# Minibinder design against an archaeal arrestin-like N-terminal domain-containing protein

Target sequence: MTVDIKAPEKIKRGMVLEGTVIIALEKDVNFSDVIISFDNTITYPNPCTKNFSGWNLVSASQQNLDKGAKLRNAMIPFKFSIPEEAPPSYKGENIESIWQVNVKIDIPWAFDIHAEKYVEVER

Starting binder: MPKPFEQHLFFRLKDGDSIAELNVKVTSDGMTVKVTSSDSLSDTLRKQITDLISDLRDLFRRN

Modelled complex:
Amino acid sequence: MTVDIKAPEKIKRGMVLEGTVIIALEKDVNFSDVIISFDNTITYPNPCTKNFSGWNLVSASQQNLDKGAKLRNAMIPFKFSIPEEAPPSYKGENIESIWQVNVKIDIPWAFDIHAEKYVEVER
Amino acid sequence: MPKPFEQHLFFRLKDGDSIAELNVKVTSDGMTVKVTSSDSLSDTLRKQITDLISDLRDLFRRN
Repeated sequence: MTVDIKAPEKIKRGMVLEGTVIIALEKDVNFSDVIISFDNTITYPNPCTKNFSGWNLVSASQQNLDKGAKLRNAMIPFKFSIPEEAPPSYKGENIESIWQVNVKIDIPWAFDIHAEKYVEVER
Repeated sequence: MPKPFEQHLFFRLKDGDSIAELNVKVTSDGMTVKVTSSDSLSDTLRKQITDLISDLRDLFRRN
């Protein structure tokens, strides 16, 4: 069973990120929600800070399927407009800025299915 | 009515009894940083705050 995310590896700010989530499960699954999001995470990964805590998530999210349907094979298109002011992908000495498409399939009475794909947002 | 771009970041840094919190606001006009710290702020934490702000300025530079 697979959840695959087709999206460009790189994109410029101010553009529209277009892609497709491809779901191929071995059996029909009852689901309560499929959430596709494009998320920015800015972290402080410096290991010298013993008690690091500090992050933020900036995202756009989309709800894409009728709830309560059975899910086995689906191709779900997505579009996310990237603000001109969005932080680019960035790897500095003390912080990182990471963008990724996240997929969450919420299944009643079972573990959720997750998938992610990194996308580089250029300056 | 288009929504203005606004991003808020929060960092909490700790070194022993020294604690610092950074509230960062980024808009199309620029970045502001508000630092709140414990009364006792170690030299290690002072440097980490300075370095973090430097990296944030680089990440969000307008040019």

All structures and effects on binding described here were computed, and none has been tested by experiment.

## 1. Positions 8 and 12

The first design changed the binder's H to K at position 8 and R to E at position 12. By the model, it was more likely to bind than the start and became the reference, the best design so far, on which further edits were made.

Both positions lay in the binder's first strand. H8 had made a backbone hydrogen bond to target N56, whereas K8 only brushed target W55. E12, like R12, lay loosely against target N51 and F52. Binder S28 gained a hydrogen bond to target E85, while the binder's helix lost contacts with target Y90, N94 and I95. These mixed changes did not explain the gain.

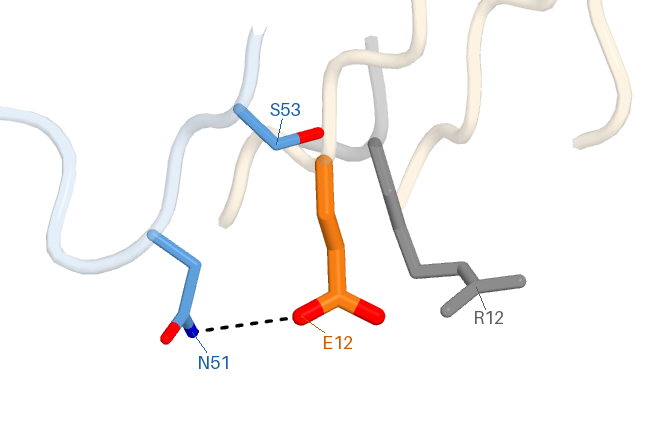
R to E at position 12 near target N51 and S53, with the old side chain gray, the new one orange and target residues blue. These views use one predicted model apiece and draw its polar contacts as dashes; some don't hold up in repeat predictions, and the text doesn't count them.

## 2. Positions 1 and 9

With M to F at position 1 and L to I at position 9, the predicted chance of binding stayed about the same, and the reference was kept. Neither residue at the binder's N-terminus held a contact with the target. In the first strand, I9 packed against target I42 as L9 had, suggesting that either aliphatic shape suited this hydrophobic spot.

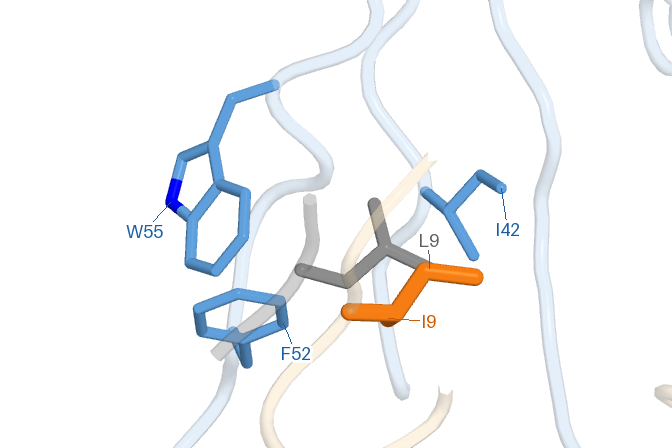
L to I at position 9, with target I42, F52 and W55.

## 3. Positions 9 and 10

Pairing L to I at position 9 with F to L at position 10 made binding less likely in the model, so neither edit was kept. Binder I9 still packed on target I42. F10 had shared a backbone hydrogen bond with target S53, but L10 only grazed target S53, G54 and W55. Since I9 had been tolerated in design 2, position 10 was the likelier cause. Its aromatic ring may have helped hold the binder's strand against the target.

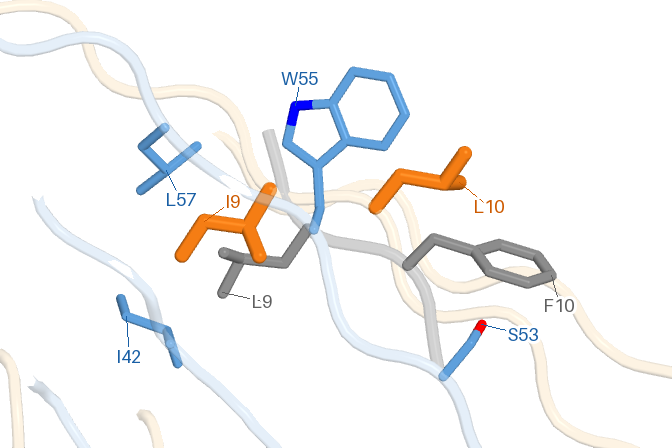
L to I at position 9 and F to L at position 10, with target I42, S53, W55 and L57.

## 4. Position 12

A lone edit, E to S at position 12, gave a design the model rated less likely to bind, and it was dropped. Binder E12 had made only light contact with target N51 and F52, and S12 just reached target T49. The contacts offered no clear reason for the loss, although this result and design 1 were both consistent with a preference for an acidic side chain here.

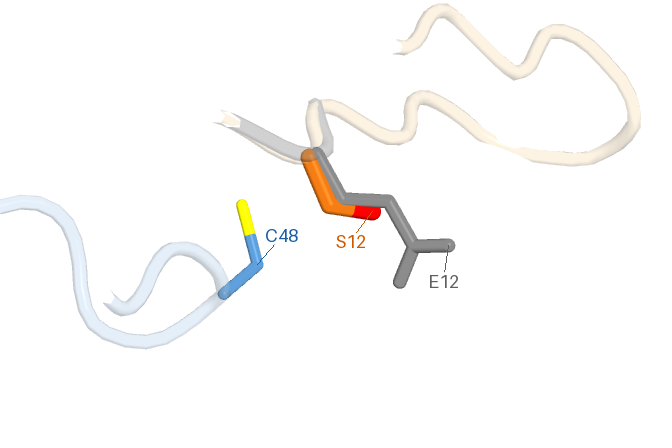
E to S at position 12 near target C48, with the old binder laid onto the new pose.

## 5. Positions 11, 51 and 60

This design combined F to H at position 11, D to V at position 51 and F to I at position 60. It was predicted to be far less likely to bind and was discarded.

The model could not place the binder reliably. In the reference, strand residue F11 had packed on target Y44 and S53, helix residue F60 had covered target I42 and P87, and binder D51 had barely reached target N94. Replacing both phenylalanines plausibly removed too much hydrophobic packing, but no single edit could be blamed.

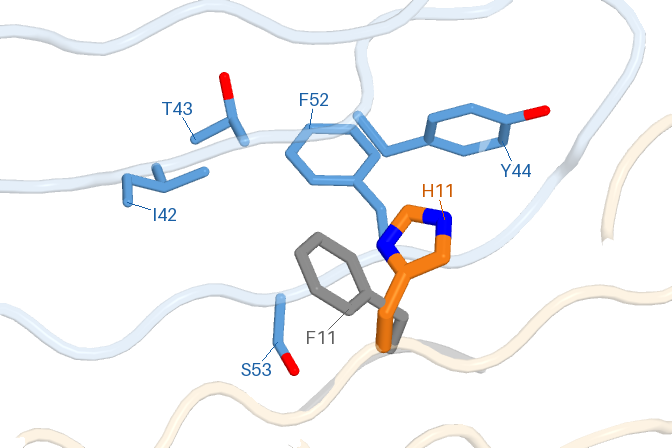
F to H at position 11, laid onto the earlier pose, with target I42, T43, Y44, F52 and S53.

## 6. Position 13

Changing L to V at position 13 lowered the modeled likelihood of binding, and the reference stood. From the binder's first strand, L13 had packed against target Y44, while V13 kept no lasting contact. Valine is also hydrophobic and suits strands well, so the likely problem was that it was too short to reach the ring.

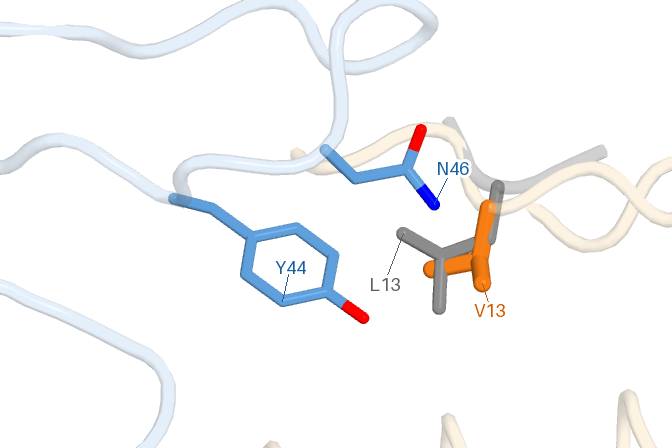
L to V at position 13, with target Y44 and N46 and the old binder laid onto the new pose.

## 7. Positions 7, 8 and 28

The edits were Q to L at position 7, K to I at position 8 and S to F at position 28. Binding became much less likely by the model, and none was retained.

In the binder's strand, Q7 had hydrogen-bonded to target N40 and packed on target P87. L7 only skimmed target I42 and P87, and I8 lost the light touch of K8 on target W55. In a binder loop, F28 could not replace the hydrogen bond from S28 to target E85. Binder L59 and F60 also lost some packing. Greasy side chains appeared to be poor substitutes for these polar partners, though their separate effects were unknown.

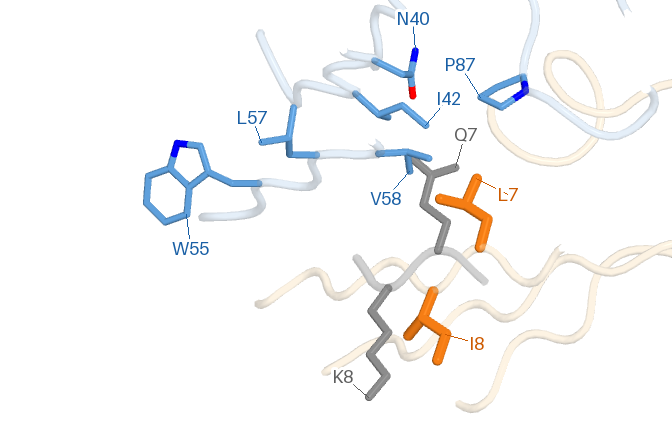
Q to L at position 7 and K to I at position 8, with target N40, I42, W55 and P87.

## 8. Positions 13 and 48

L to N at position 13, together with Q to S at position 48, left the binder far less likely to bind in the model. Both were rejected.

Binder N13 lost the packing of L13 on target Y44. In the helix, Q48 had lightly touched target Y44, N46 and T49, whereas S48 packed on target P47. The whole binder shifted, moving its L9 from target I42 to Y44 and breaking its hydrogen bonds to target N40 and E85. As in design 6, the loss of leucine at position 13 probably contributed.

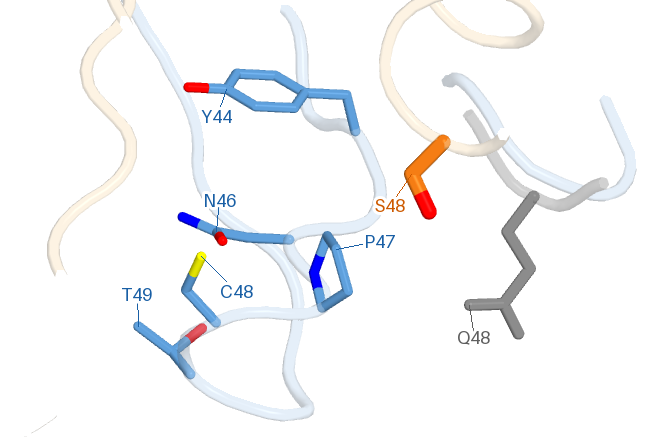
Q to S at position 48, with target Y44, N46, P47 and T49.

## 9. Positions 8 and 10

The model judged a design with K to E at position 8 and F to L at position 10 less likely to bind, so the reference was unchanged. Binder E8 brushed target N56 and L57 in place of W55. As in design 3, L10 lacked the backbone hydrogen bond to target S53. The repeat strengthened the case for phenylalanine, although the charge reversal at position 8 may also have mattered.

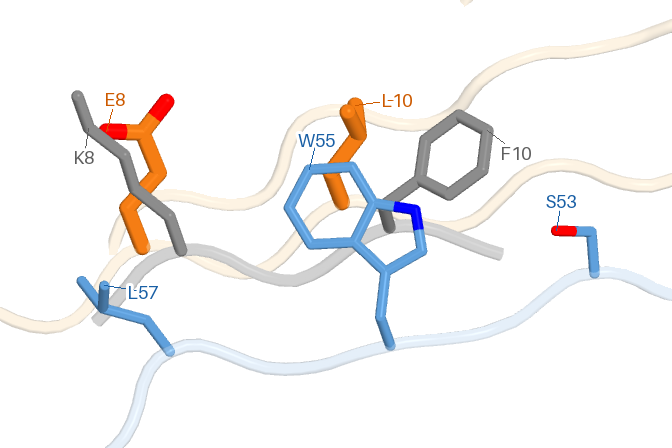
K to E at position 8 and F to L at position 10, with target S53, W55 and L57.

## 10. Position 28

After S to L at position 28, binding was predicted to be less likely, and the edit was set aside. Binder L28 packed against target E85 but could not donate a hydrogen bond to it as serine had. Contacts regained between the binder's helix and target Y90, N94 and I95 did not compensate. In line with design 7, the carboxylate seemed to prefer a small polar neighbor.

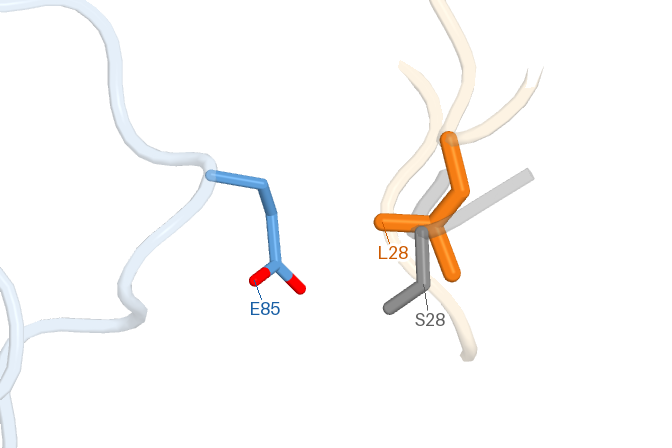
S to L at position 28, beside target E85.

## 11. Position 55

D to E at position 55 made the binder more likely to bind, by the model, and this design became the reference.

From the binder's helix, D55 had hydrogen-bonded to target N94 and packed on N94 and I95. E55 kept these contacts, added hydrogen bonds to target Y90 and the backbone of E93 and N94, and packed on Y90 and G92. Binder L56 also settled against target I95. The extra methylene apparently let the same charge reach further along this target loop.

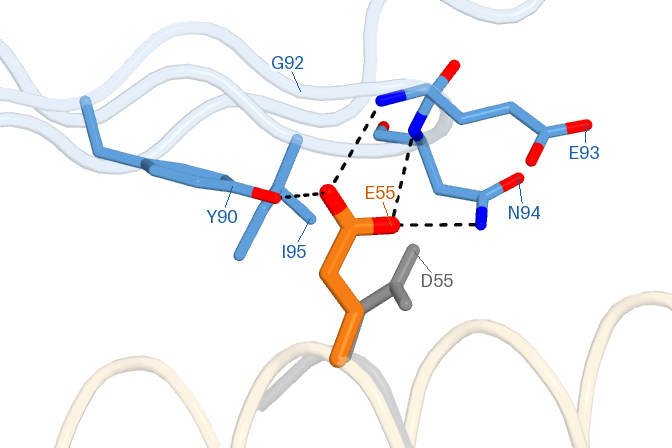
D to E at position 55, with target Y90, G92, E93, N94 and I95.

## 12. Positions 2, 15 and 55

Next came P to R at position 2, D to I at position 15 and E to K at position 55. The modeled likelihood of binding rose, and all three were carried into a new reference.

In the binder's N-terminal loop, R2 formed a salt bridge with target E85, where P2 had made no steady contact. Position 15 stayed clear of the target. Binder K55 gave up much of the network of E55 but still hydrogen-bonded to the backbone of target E93 and packed on I95. Elsewhere, binder F11 gained packing on target T43 and binder Q48 hydrogen-bonded to target Y44, while binder L56 and L59 lost packing on target I95. Added positive charge near target E85 and E93 may have helped, but no edit was tested alone.

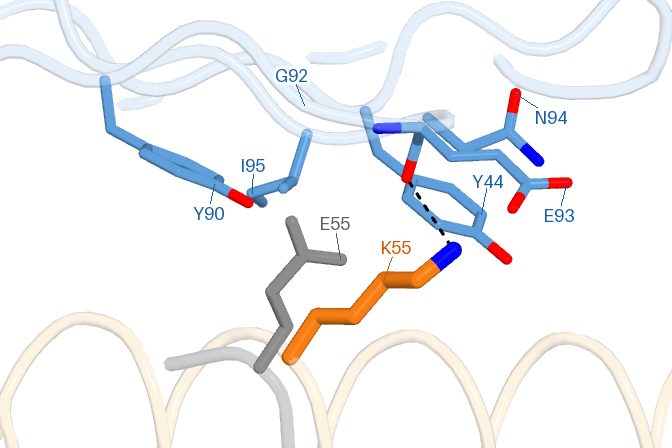
E to K at position 55, with target Y90, E93, N94 and I95.

## 13. Position 38

S to K at position 38 left the design about as likely to bind in the model, and it was not adopted. Neither side chain in this binder loop made steady contact with the target, so the added charge had no evident partner.

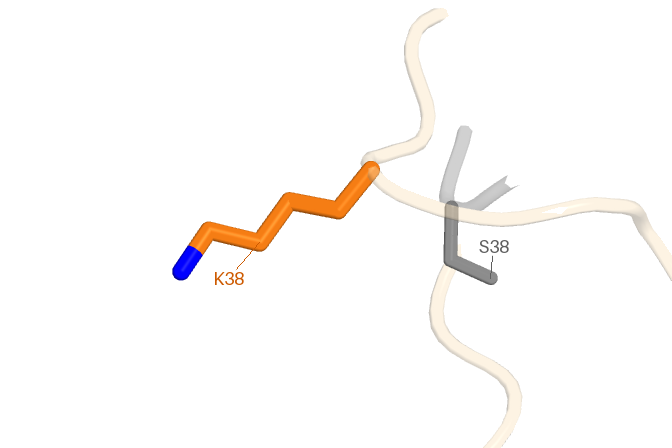
S to K at position 38, with the old binder laid onto the new pose and no target residue close enough to draw.

## 14. Positions 48, 56 and 60

The binder's helix received Q to L at position 48, L to A at position 56 and F to P at position 60. The model found binding far less likely, and the reference remained.

No dependable pose emerged. Binder Q48 had hydrogen-bonded to target Y44 and N46, L56 had lightly touched target I42 and I95, and F60 had packed on target I42 and P87. Alanine and proline offer less hydrophobic surface, and proline can disrupt a helix, so either packing or folding may have suffered.

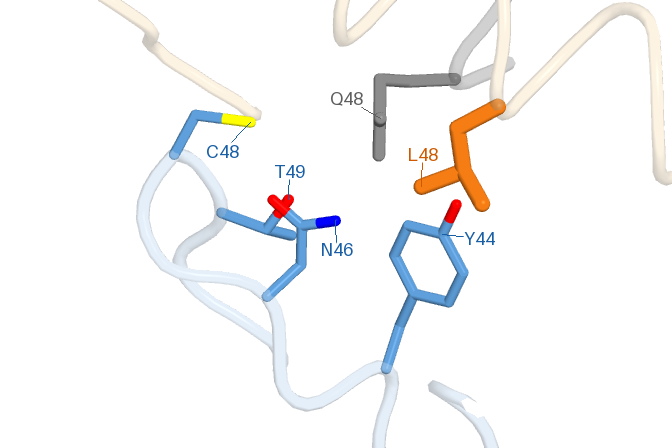
Q to L at position 48, laid onto the earlier pose, with target Y44, N46, C48 and T49.

## 15. Positions 5 and 56

With F to K at position 5 and L to A at position 56, the predicted chance of binding fell steeply, and both edits were discarded. Again the binder's placement was uncertain. Its loop residue F5 had packed on target P83, E85 and A86, a largely nonpolar surface that lysine would probably cover poorly. Alanine at position 56 had also been present in design 14 and could have shared the blame.

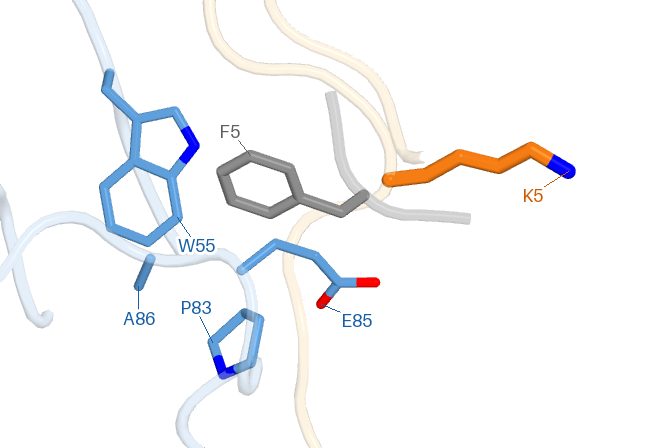
F to K at position 5, laid onto the earlier pose, with target W55, P83, E85 and A86.

## 16. Position 14

K to R at position 14 made no real difference to the modeled likelihood of binding and was not kept. Neither basic residue in the binder's strand engaged the target steadily. The salt bridge from binder R2 to target E85 and a hydrogen bond from binder Q48 to target Y44 disappeared, suggesting that neither was essential.

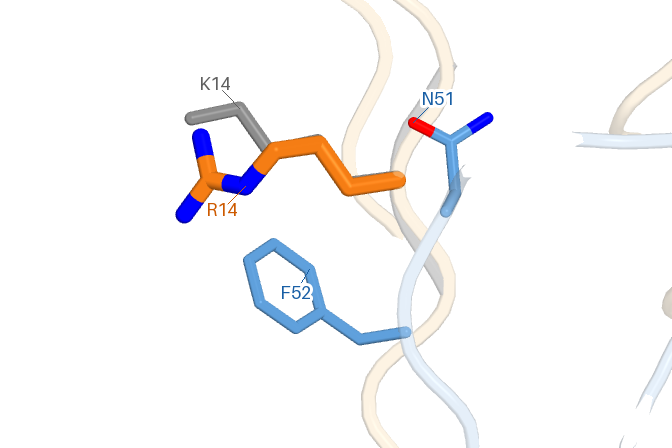
K to R at position 14, with target N51 and F52 and the old binder laid onto the new pose.

## 17. Positions 22, 48 and 61

This design carried L to V at position 22, Q to V at position 48 and R to K at position 61. By the model it was about as likely to bind as the reference, which stayed in place.

Position 22, in the binder's second strand, lay outside the interface. Binder V48 kept the backbone hydrogen bond to target Y44 and replaced glutamine's side-chain bonds with packing on Y44 and N46. Binder K61 kept the backbone hydrogen bond to target R123. Backbone bonds need no particular side chain, which may explain the tolerance.

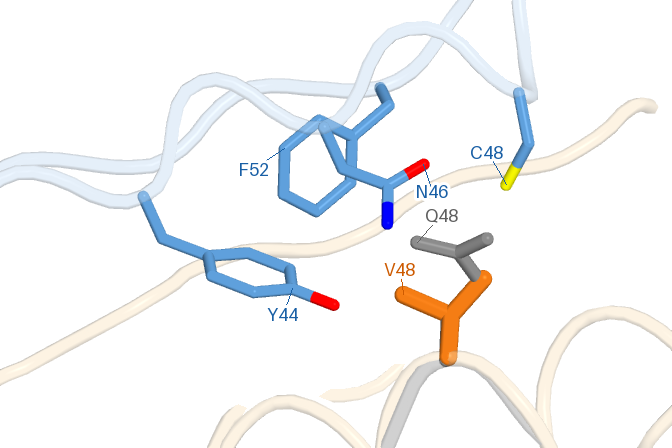
Q to V at position 48, with target Y44, N46, C48 and F52 and the old binder laid onto the new pose.

## 18. Position 5

On its own, F to D at position 5 made the design far less likely to bind in the model, and it was rejected. Binder D5 lost all the packing of F5 on target P83, E85 and A86. Nearby, binder R2 lost its salt bridge to target E85, and binder Q7 let go of target N40 and P87. Aspartate may have been repelled by E85, but lysine had also fared badly in design 15, so loss of the ring was the simpler explanation.

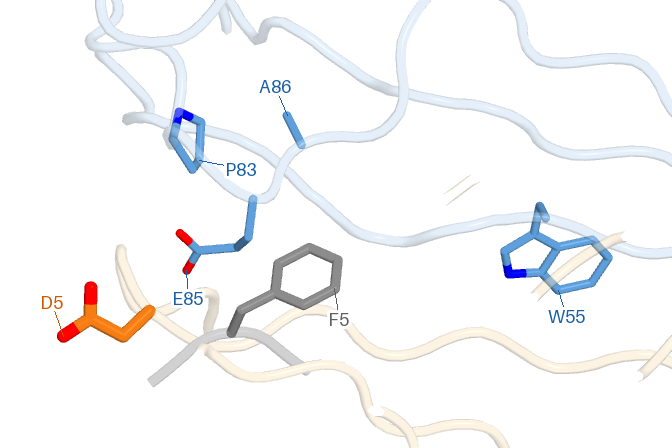
F to D at position 5, with target W55, P83, E85 and A86.

## 19. Positions 14, 36 and 58

Combining K to R at position 14, T to K at position 36 and D to E at position 58 left predicted binding about as likely as before, and the reference was retained. Binder R14 barely reached target T49, and position 36 in the third strand stayed away from the target. In the helix, E58 only grazed target R123, as D58 had, so the longer acid gained no salt bridge.

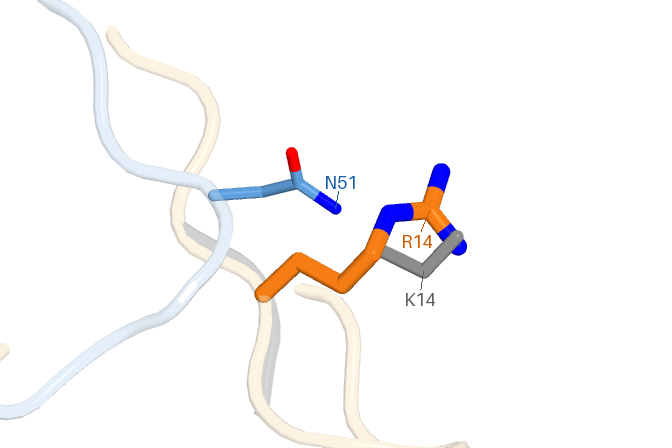
K to R at position 14, with target N51 and the old binder laid onto the new pose.

## The best design and what the target favors

Design 12 was the best overall. By the model, it was far more likely to bind than the start and had a confidently predicted interface. It carried P to R at position 2, H to K at position 8, R to E at position 12, D to I at position 15 and D to K at position 55.

Final binder: MRKPFEQKLFFELKIGDSIAELNVKVTSDGMTVKVTSSDSLSDTLRKQITDLISKLRDLFRRN

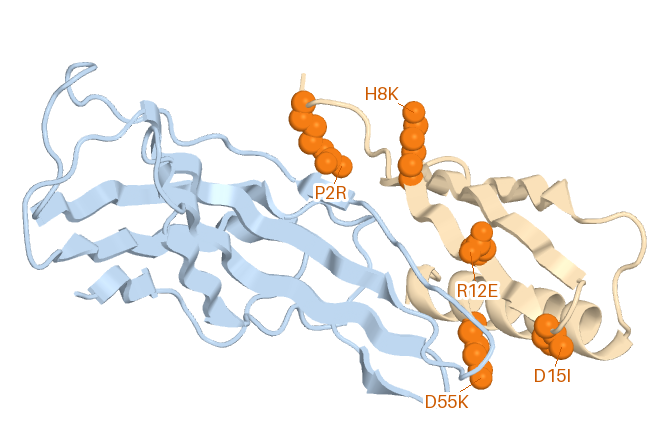
The final complex, with the target pale blue, the binder pale orange and side chains that differ from the start as orange spheres.

The predictions favored large hydrophobic side chains at the main packing sites. The clearest cases were binder F5 on target P83, E85 and A86, and binder L13 on target Y44. Binder F11 and L52 also packed on Y44, and position 9 accepted leucine or isoleucine against target I42. Binder F10 rested on target F52, while L59 and F60 covered target I42 and P87. Support for F10, F11, L56 and F60 came only from combined edits, and L52 and L59 were never varied.

Around that packing, the model favored polar partners: binder Q7 for target N40, and binder S28, perhaps aided by R2, for target E85. Position 55 did best with a long polar side chain reaching the loop around target E93, and position 12 with glutamate, for unclear reasons. Position 48 tolerated valine, and the edits tried at positions 1, 14, 22, 36, 38, 58 and 61 had little predicted effect.

The changes to avoid, by these predictions, were a charge at position 5, a shorter side chain at position 13, a bulky hydrophobic residue at position 28, and combinations that stripped away aromatic packing or shrank L56.